# Fitting a nanobody to a GCN5-related N-acetyltransferase

The starting design is a 118-residue nanobody that sits with all three CDR loops against a GCN5-related N-acetyltransferase from Eubacteriales.

Target sequence: MMKLRLRPCKREDGREVMKWFSDERQMRMWCRDGFTFPLTDGQMDNYYAELERDSRAWGFTALDEDGKPVGSFKMAAADYEADSVHMGYIVLAPEVRGRGVGQQMVSMAVTYAVELLGMKRVTLKVFDCNPGAKHCYEKVGFREEEYRKEDFPYREEMWGNSLMAYNRR

Starting design: EVQLVESGGGLVQPGGSLRLSCAASGFTFSYYVMSWVRQAPGKGLEWIGRINSGSYAYYNPSLKSLVTISRDNSKNTLYLQMNSLRAEDTATYYCARVDSDKYEPAYWGQGTTVTVSS

Backbone model:
Amino acid sequence: MMKLRLRPCKREDGREVMKWFSDERQMRMWCRDGFTFPLTDGQMDNYYAELERDSRAWGFTALDEDGKPVGSFKMAAADYEADSVHMGYIVLAPEVRGRGVGQQMVSMAVTYAVELLGMKRVTLKVFDCNPGAKHCYEKVGFREEEYRKEDFPYREEMWGNSLMAYNRR
Amino acid sequence: EVQLVESGGGLVQPGGSLRLSCAASGFTFSYYVMSWVRQAPGKGLEWIGRINSGSYAYYNPSLKSLVTISRDNSKNTLYLQMNSLRAEDTATYYCARVDSDKYEPAYWGQGTTVTVSS
Repeated sequence: MMKLRLRPCKREDGREVMKWFSDERQMRMWCRDGFTFPLTDGQMDNYYAELERDSRAWGFTALDEDGKPVGSFKMAAADYEADSVHMGYIVLAPEVRGRGVGQQMVSMAVTYAVELLGMKRVTLKVFDCNPGAKHCYEKVGFREEEYRKEDFPYREEMWGNSLMAYNRR
Repeated sequence: EVQLVESGGGLVQPGGSLRLSCAASGFTFSYYVMSWVRQAPGKGLEWIGRINSGSYAYYNPSLKSLVTISRDNSKNTLYLQMNSLRAEDTATYYCARVDSDKYEPAYWGQGTTVTVSS
């Protein structure tokens, strides 16, 4: 299994991340309607600029053993009274999918949130059209808490959405 | 600073039509999902719909046949077209920028009031 390293995101990472979507459907599973397909340099630059300005959010880039970006995610909406944080915009480079890399990356993110930030709760959302991702999160220890049957229309499809949580102890 | 200013509200007869506008400033309008929300007197907030930067709109199913959301990114303006208005459509109508993390309206305008009355 590949050893991952995490680092804080950099604006240049957007040039790699924007390549990781083969079509609009995959992009929508990642961001819903938060971006316009196809992704552009300007959109990615704005995304990272907003992260730089948000004291309750930060982004991470996962690197392979050669230092190549292979994954990305965002921690957001940190709530220090409730000790909760939301994890979103989770994506892997296509070449590392289906190899347990996603489970490793999400597990590292949870460890960071729990051990370093002192969070009691990490949340995320996943569409029911993406059962592989949901299974990955379950293996890390996330459990579904809510499900909305008809949450996001995509062309002729209607995607349901699961709110999942990792609760310490 | 994000600013959103709604206009076009007023008195309209039942069965009539009205177009509301929302002028946006203080951010790159074309990069954001925008939304319309309304609040009838004495009632809670009711989501009308949202529109992404590619001009794809998503609607509250109960209102889908009555409204059309559009945007003009070159003018930093969001629109709400309402047709076949009824007394129950009397409300304050708000323009909002949608939060990219929670996917909820976050920055709100002051609202514009629509009164449907004969």

Numbering is sequential along each chain, with no antibody scheme. In CDR1, Y31 rests on the target's helical G42, Q43 and N46. In CDR2, R50 forms a salt bridge with target D33, and in CDR3, D101 forms one with target K74. All structures and binding effects here are computed and would need experimental confirmation. Every mutation is in the binder.

## Across the three loops

Problem: Do Y to F at position 32, S to P at position 53 and S to P at position 100 damage the interface?

Solution: No, predicted binding benefits, and this mutant becomes the best design so far. Binder F32 trades hydrogen bonds with target N46 and E50 for packing against E50. CDR2 loses its hydrogen bonds to target T36 as P53 settles against target G34, while P100 keeps the backbone hydrogen bond to target Y89. The prolines may stiffen their loops, but no mutation can be credited alone.

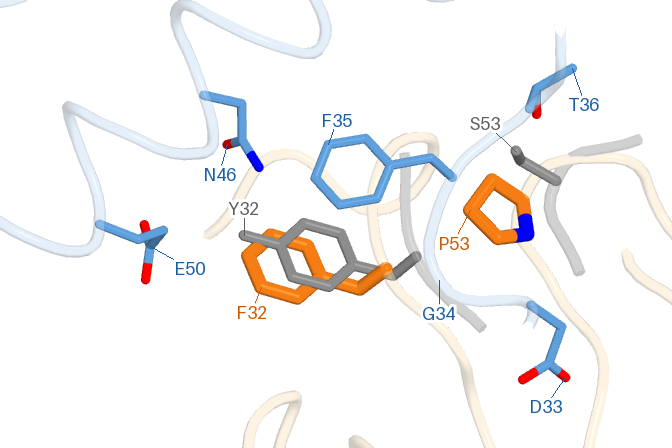
Y to F at position 32 and S to P at position 53 near target G34, T36, N46 and E50, with old side chains gray, new ones orange and target residues blue. These views use one predicted model apiece and draw its polar contacts as dashes; the discussion ignores those that don't recur across predictions.

Problem: Does binding get worse or better with S to G at position 55 and Y to H at position 58?

Solution: Worse, the prediction says, so neither is kept. Position 55 has no lasting contact either way. Histidine at 58 still meets target D33 and P153 but loses F152, perhaps because its ring is smaller.

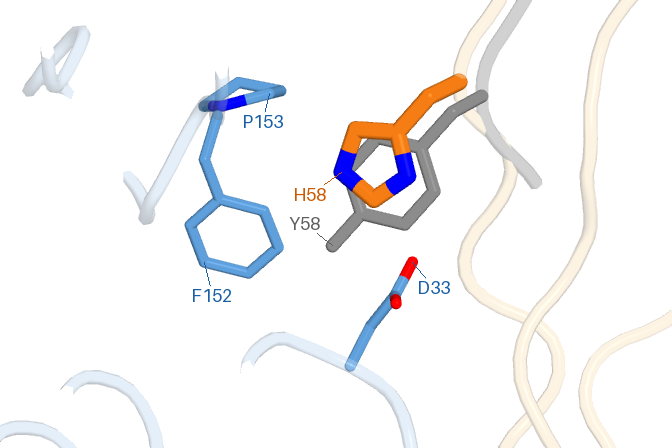
Y to H at position 58, beside target D33, F152 and P153.

## CDR1 and the target helix

Problem: Do Y to F at position 31 and P to L at position 100 improve complementarity?

Solution: No, predicted binding worsens greatly. The mutant cannot be placed reliably, so its contacts are unknown. It removes a hydroxyl from the ring lying on target G42, Q43 and N46, and frees the backbone that bonds to target Y89.

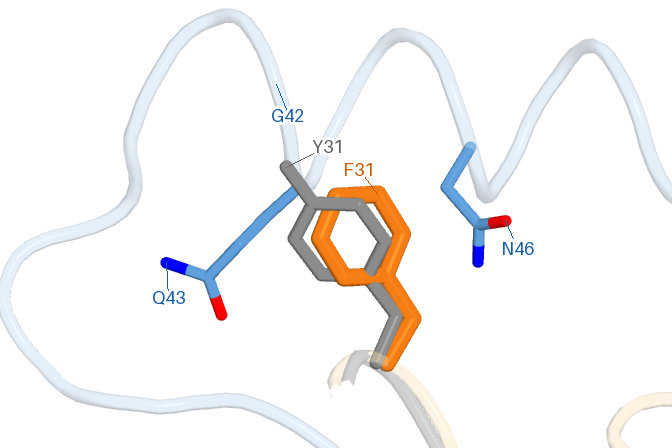
Y to F at position 31, overlaid on the earlier pose beside target G42, Q43 and N46.

Problem: Give a verdict on Y to D at position 31, P to L at position 53 and P to V at position 100: tighter, looser or the same?

Solution: Much looser, as modelled, with no dependable pose. A short acid replaces the ring against the helix, and both prolines go, plausibly costing packing and rigidity together.

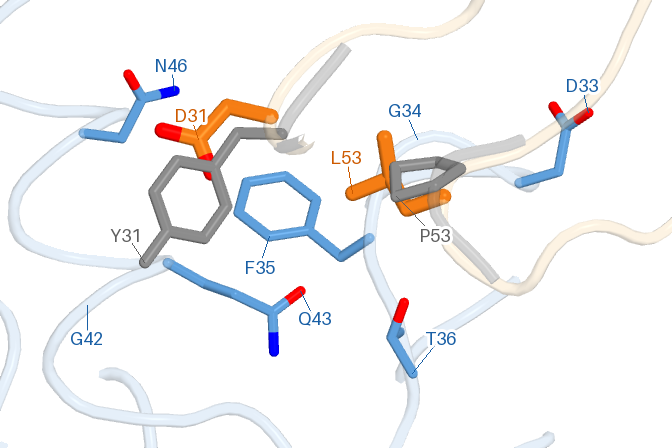
Y to D at position 31 and P to L at position 53, overlaid on the earlier pose near target G34, Q43 and N46.

Problem: Would Y to W at position 31 and Y to L at position 103 make a stronger or weaker binder?

Solution: Far weaker, by prediction, and its placement is uncertain. Tryptophan may crowd the helix, while leucine cannot reproduce the side-chain hydrogen bond from binder Y103 to target D33.

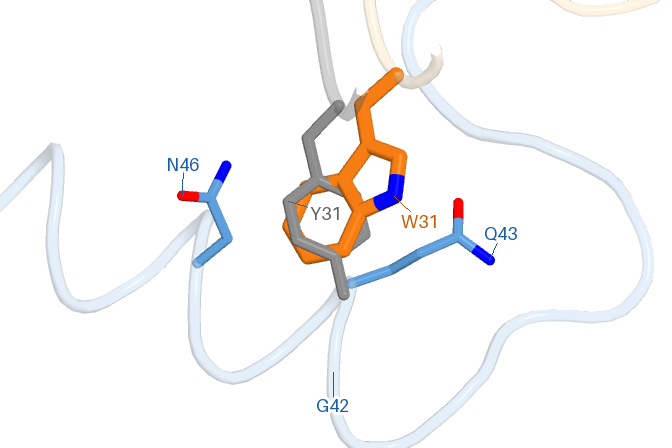
Y to W at position 31, beside target G42, Q43 and N46.

## Around the target's D33 loop

Problem: Evaluate V to I at position 33, R to I at position 50 and R to K at position 97: better, worse or equivalent?

Solution: A much worse predicted binder, without a trustworthy pose. Isoleucine at 50 cannot form the salt bridge to target D33. The other mutations are conservative, though binder V33 grazes that loop and R97 pairs with target E50, so either could contribute.

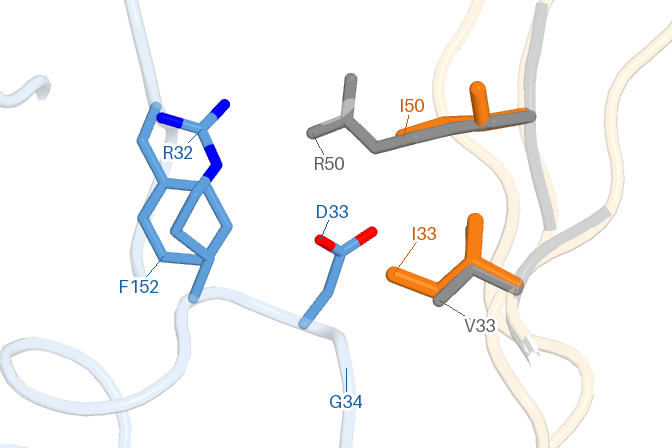
R to I at position 50 and V to I at position 33, overlaid on the earlier pose near target R32, D33 and G34.

Problem: Do R to Q at position 50, Y to T at position 58 and D to F at position 101 damage the interface?

Solution: Yes, binding is expected to suffer badly, and no clear pose emerges. Likely causes are the loss of the charges that pair with target D33 and K74, and of the ring against target F152 and P153.

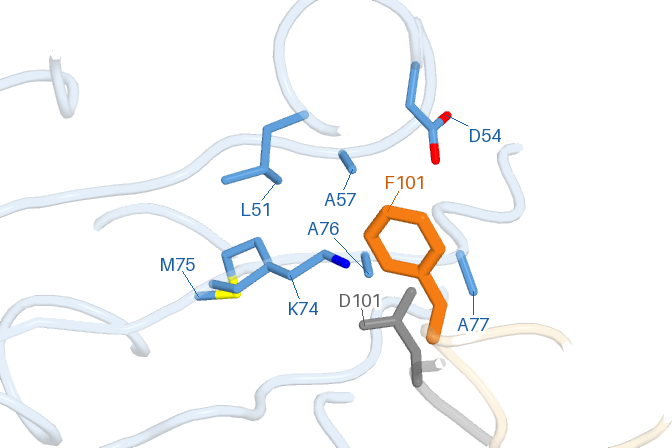
D to F at position 101, overlaid on the earlier pose near target D54, K74 and A76.

Problem: Does binding get worse or better with T to A at position 28 and N to S at position 52?

Solution: Better, by prediction, and both join the best design so far. Local contacts do not explain it: position 28 still grazes target N46, and 52 still rests on target D33. Farther off, binder D101 gains a backbone hydrogen bond to target H86, and Y103 gains packing against target K125.

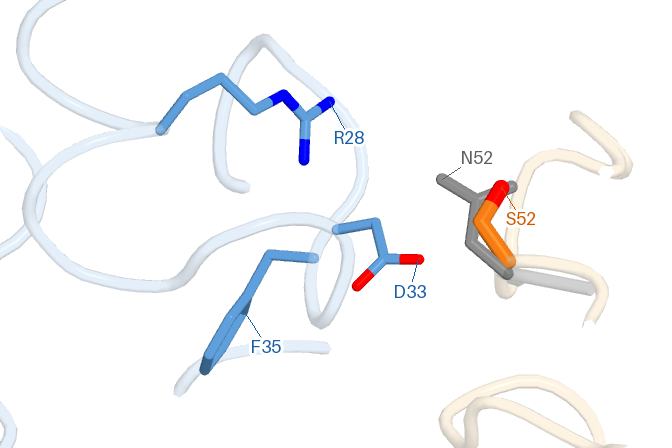
N to S at position 52, beside target R28, D33 and F35.

Problem: Do Y to S at position 31 and P to Y at position 53 improve complementarity?

Solution: No, modelled binding worsens sharply, leaving the pose unresolved. Serine is probably too small to cover the helix, and tyrosine may be too bulky where proline meets target G34.

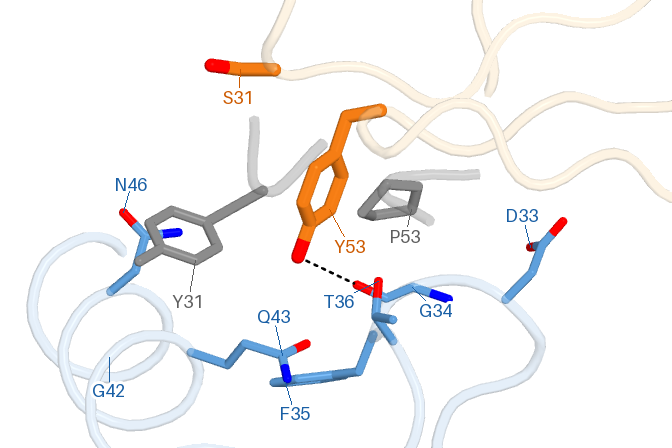
P to Y at position 53 and Y to S at position 31, near target G34, Q43 and N46.

## CDR3 and the target strands

Problem: Give a verdict on K to L at position 102 and Y to I at position 103: tighter, looser or the same?

Solution: Tighter, as computed, making this the best design so far. Leucine keeps the backbone hydrogen bond to target K125 and adds packing against A77 and H86. Removing a positive charge near that lysine may also help. Isoleucine only brushes target K125 and L163, whereas tyrosine lay against R32 and K125. Neighboring contacts shift too: binder P100 loses its bond to target Y89, while binder D99 gains one, plus a salt bridge to target K74.

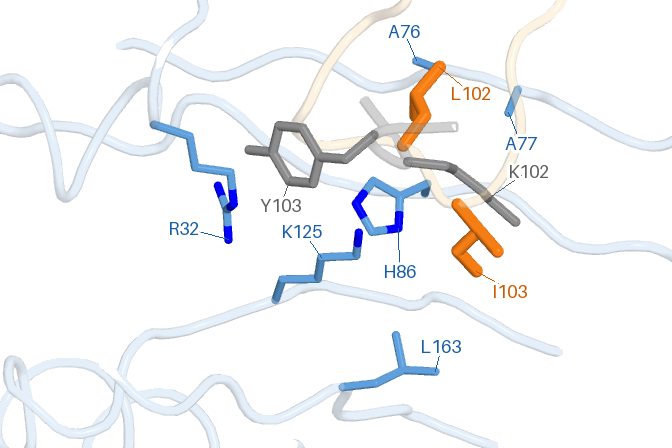
K to L at position 102 and Y to I at position 103, near target A77, H86, K125 and L163.

Problem: Would F to D at position 27 and L to H at position 102 make a stronger or weaker binder?

Solution: Much weaker, by prediction, with no reliable placement. Polar histidine may suit target A77 and H86 less well than leucine. Binder F27 only skims target R53, but its ring may support the fold of CDR1.

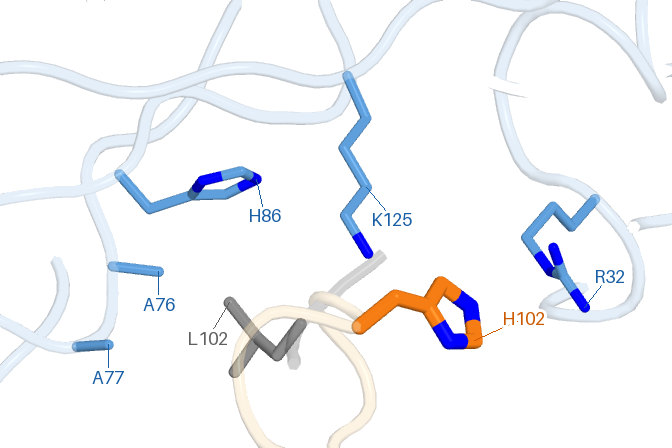
L to H at position 102, beside target A77, H86 and K125.

Problem: Evaluate G to T at position 26, R to N at position 50 and D to E at position 101: better, worse or equivalent?

Solution: A far worse binder, as modelled. Position 26 loses a faint contact with target R53, and 50 loses its salt bridge to target D33. Aspartate at 101 now pairs with target R32 and hydrogen-bonds to H86 and K125, whereas glutamate merely lies against G88 and Y89. This suggests that length matters as well as charge.

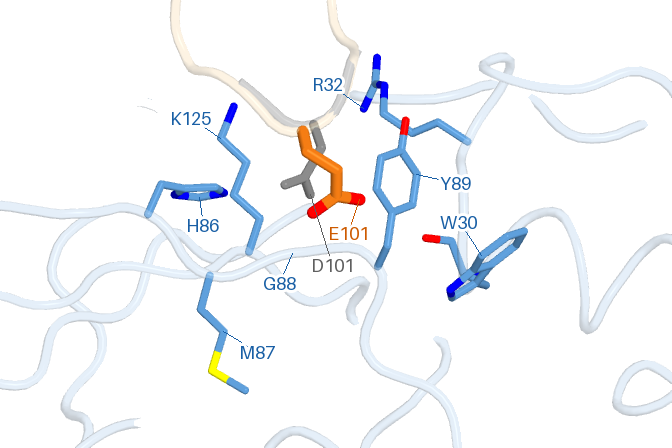
D to E at position 101, among target R32, H86, G88, Y89 and K125.

Problem: Do Y to W at position 31, R to S at position 97 and D to N at position 101 damage the interface?

Solution: Yes, predicted binding suffers severely, and the pose is undetermined. Neutral residues at 97 and 101 cannot keep the salt bridges to target E50 and R32, and tryptophan may again fit the helix poorly.

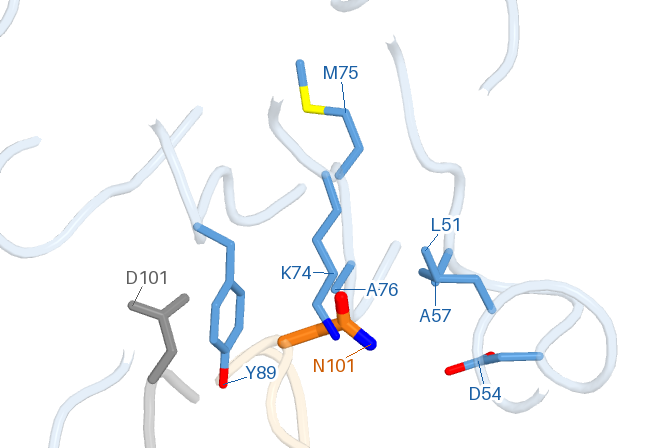
D to N at position 101, overlaid on the earlier pose near target K74, A76 and Y89.

Problem: Does binding get worse or better with P to D at position 100, D to N at position 101 and I to W at position 103?

Solution: Worse, as computed. Tryptophan spreads over target K125, E146, R148, N161 and L163, and binder D100 pairs with target K74. However, binder D99 loses target K74 and Y89, position 101 keeps only glancing contacts, and proline's packing on the D33 loop disappears. These losses apparently outweigh the gains.

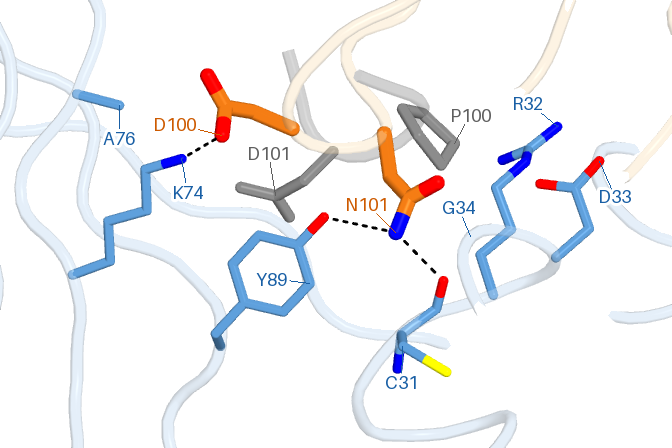
D to N at position 101 and P to D at position 100, near target R32, K74 and Y89.

## CDR2 beside target P153

Problem: Do Y to Q at position 56, Y to W at position 58 and L to F at position 102 improve complementarity?

Solution: No, predicted binding worsens greatly. Position 56 stays out of steady contact, and tryptophan touches target D33 as well as P153. Phenylalanine still meets target A77 and H86 but loses the backbone bond to K125, while binder D99 releases target Y89. The larger side chain may displace CDR3.

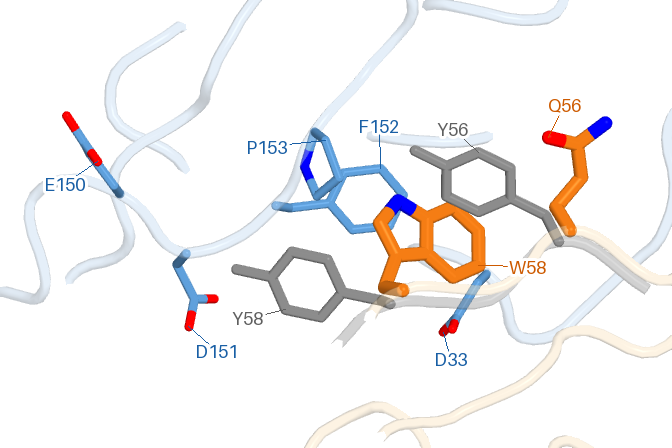
Y to W at position 58 and Y to Q at position 56, near target D33, F152 and P153.

Problem: Give a verdict on Y to V at position 58 and P to A at position 100: tighter, looser or the same?

Solution: Much looser, by prediction. Valine keeps the contact with target P153, but alanine reaches only target R32, where proline also covers D33 and G34. Added flexibility may contribute, since these contacts hardly explain so large a drop.

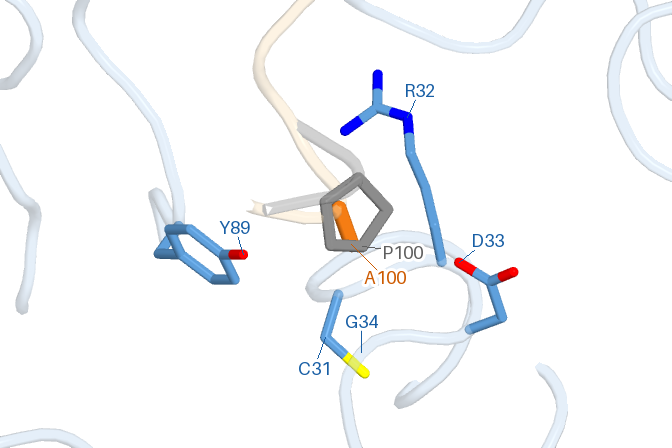
P to A at position 100, beside target R32, D33, G34 and Y89.

## The whole interface

The best design overall carries A28, F32, S52, P53, P100, L102 and I103. It is predicted to bind far better than the start, with a confidently modelled interface.

Final design: EVQLVESGGGLVQPGGSLRLSCAASGFAFSYFVMSWVRQAPGKGLEWIGRISPGSYAYYNPSLKSLVTISRDNSKNTLYLQMNSLRAEDTATYYCARVDPDLIEPAYWGQGTTVTVSS

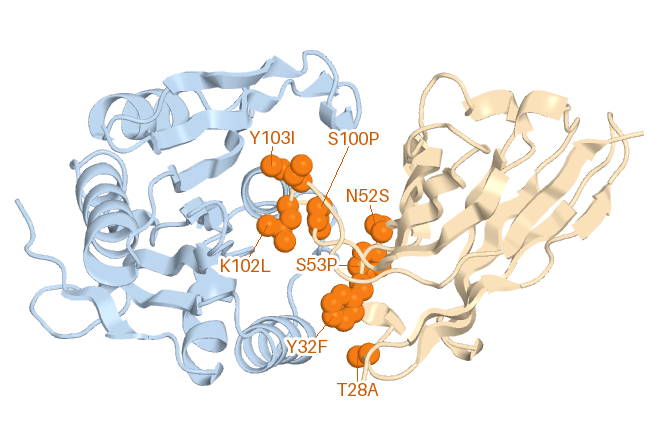
The final complex, with the target pale blue, the binder pale orange and side chains that differ from the start as orange spheres.

The predictions favor aromatic rings at binder positions 31 and 32 against the target helix, and tyrosine at 58 against target P153. They favor matched charges: arginines at 50 and 97 for target D33 and E50, and aspartates at 99 and 101 for target K74 and R32. Prolines at 53 and 100 suit the D33 loop, and leucine at 102 meets target A77 and H86 while preserving the backbone bond to K125.

They argue against removing those charges, lengthening D101, giving up the prolines, replacing Y31 or Y58, or putting a ring at 102. Because mutations always come in groups here, each preference is an inference, but extra bulk does not appear to repay the loss of CDR3's salt bridges and hydrogen bonds.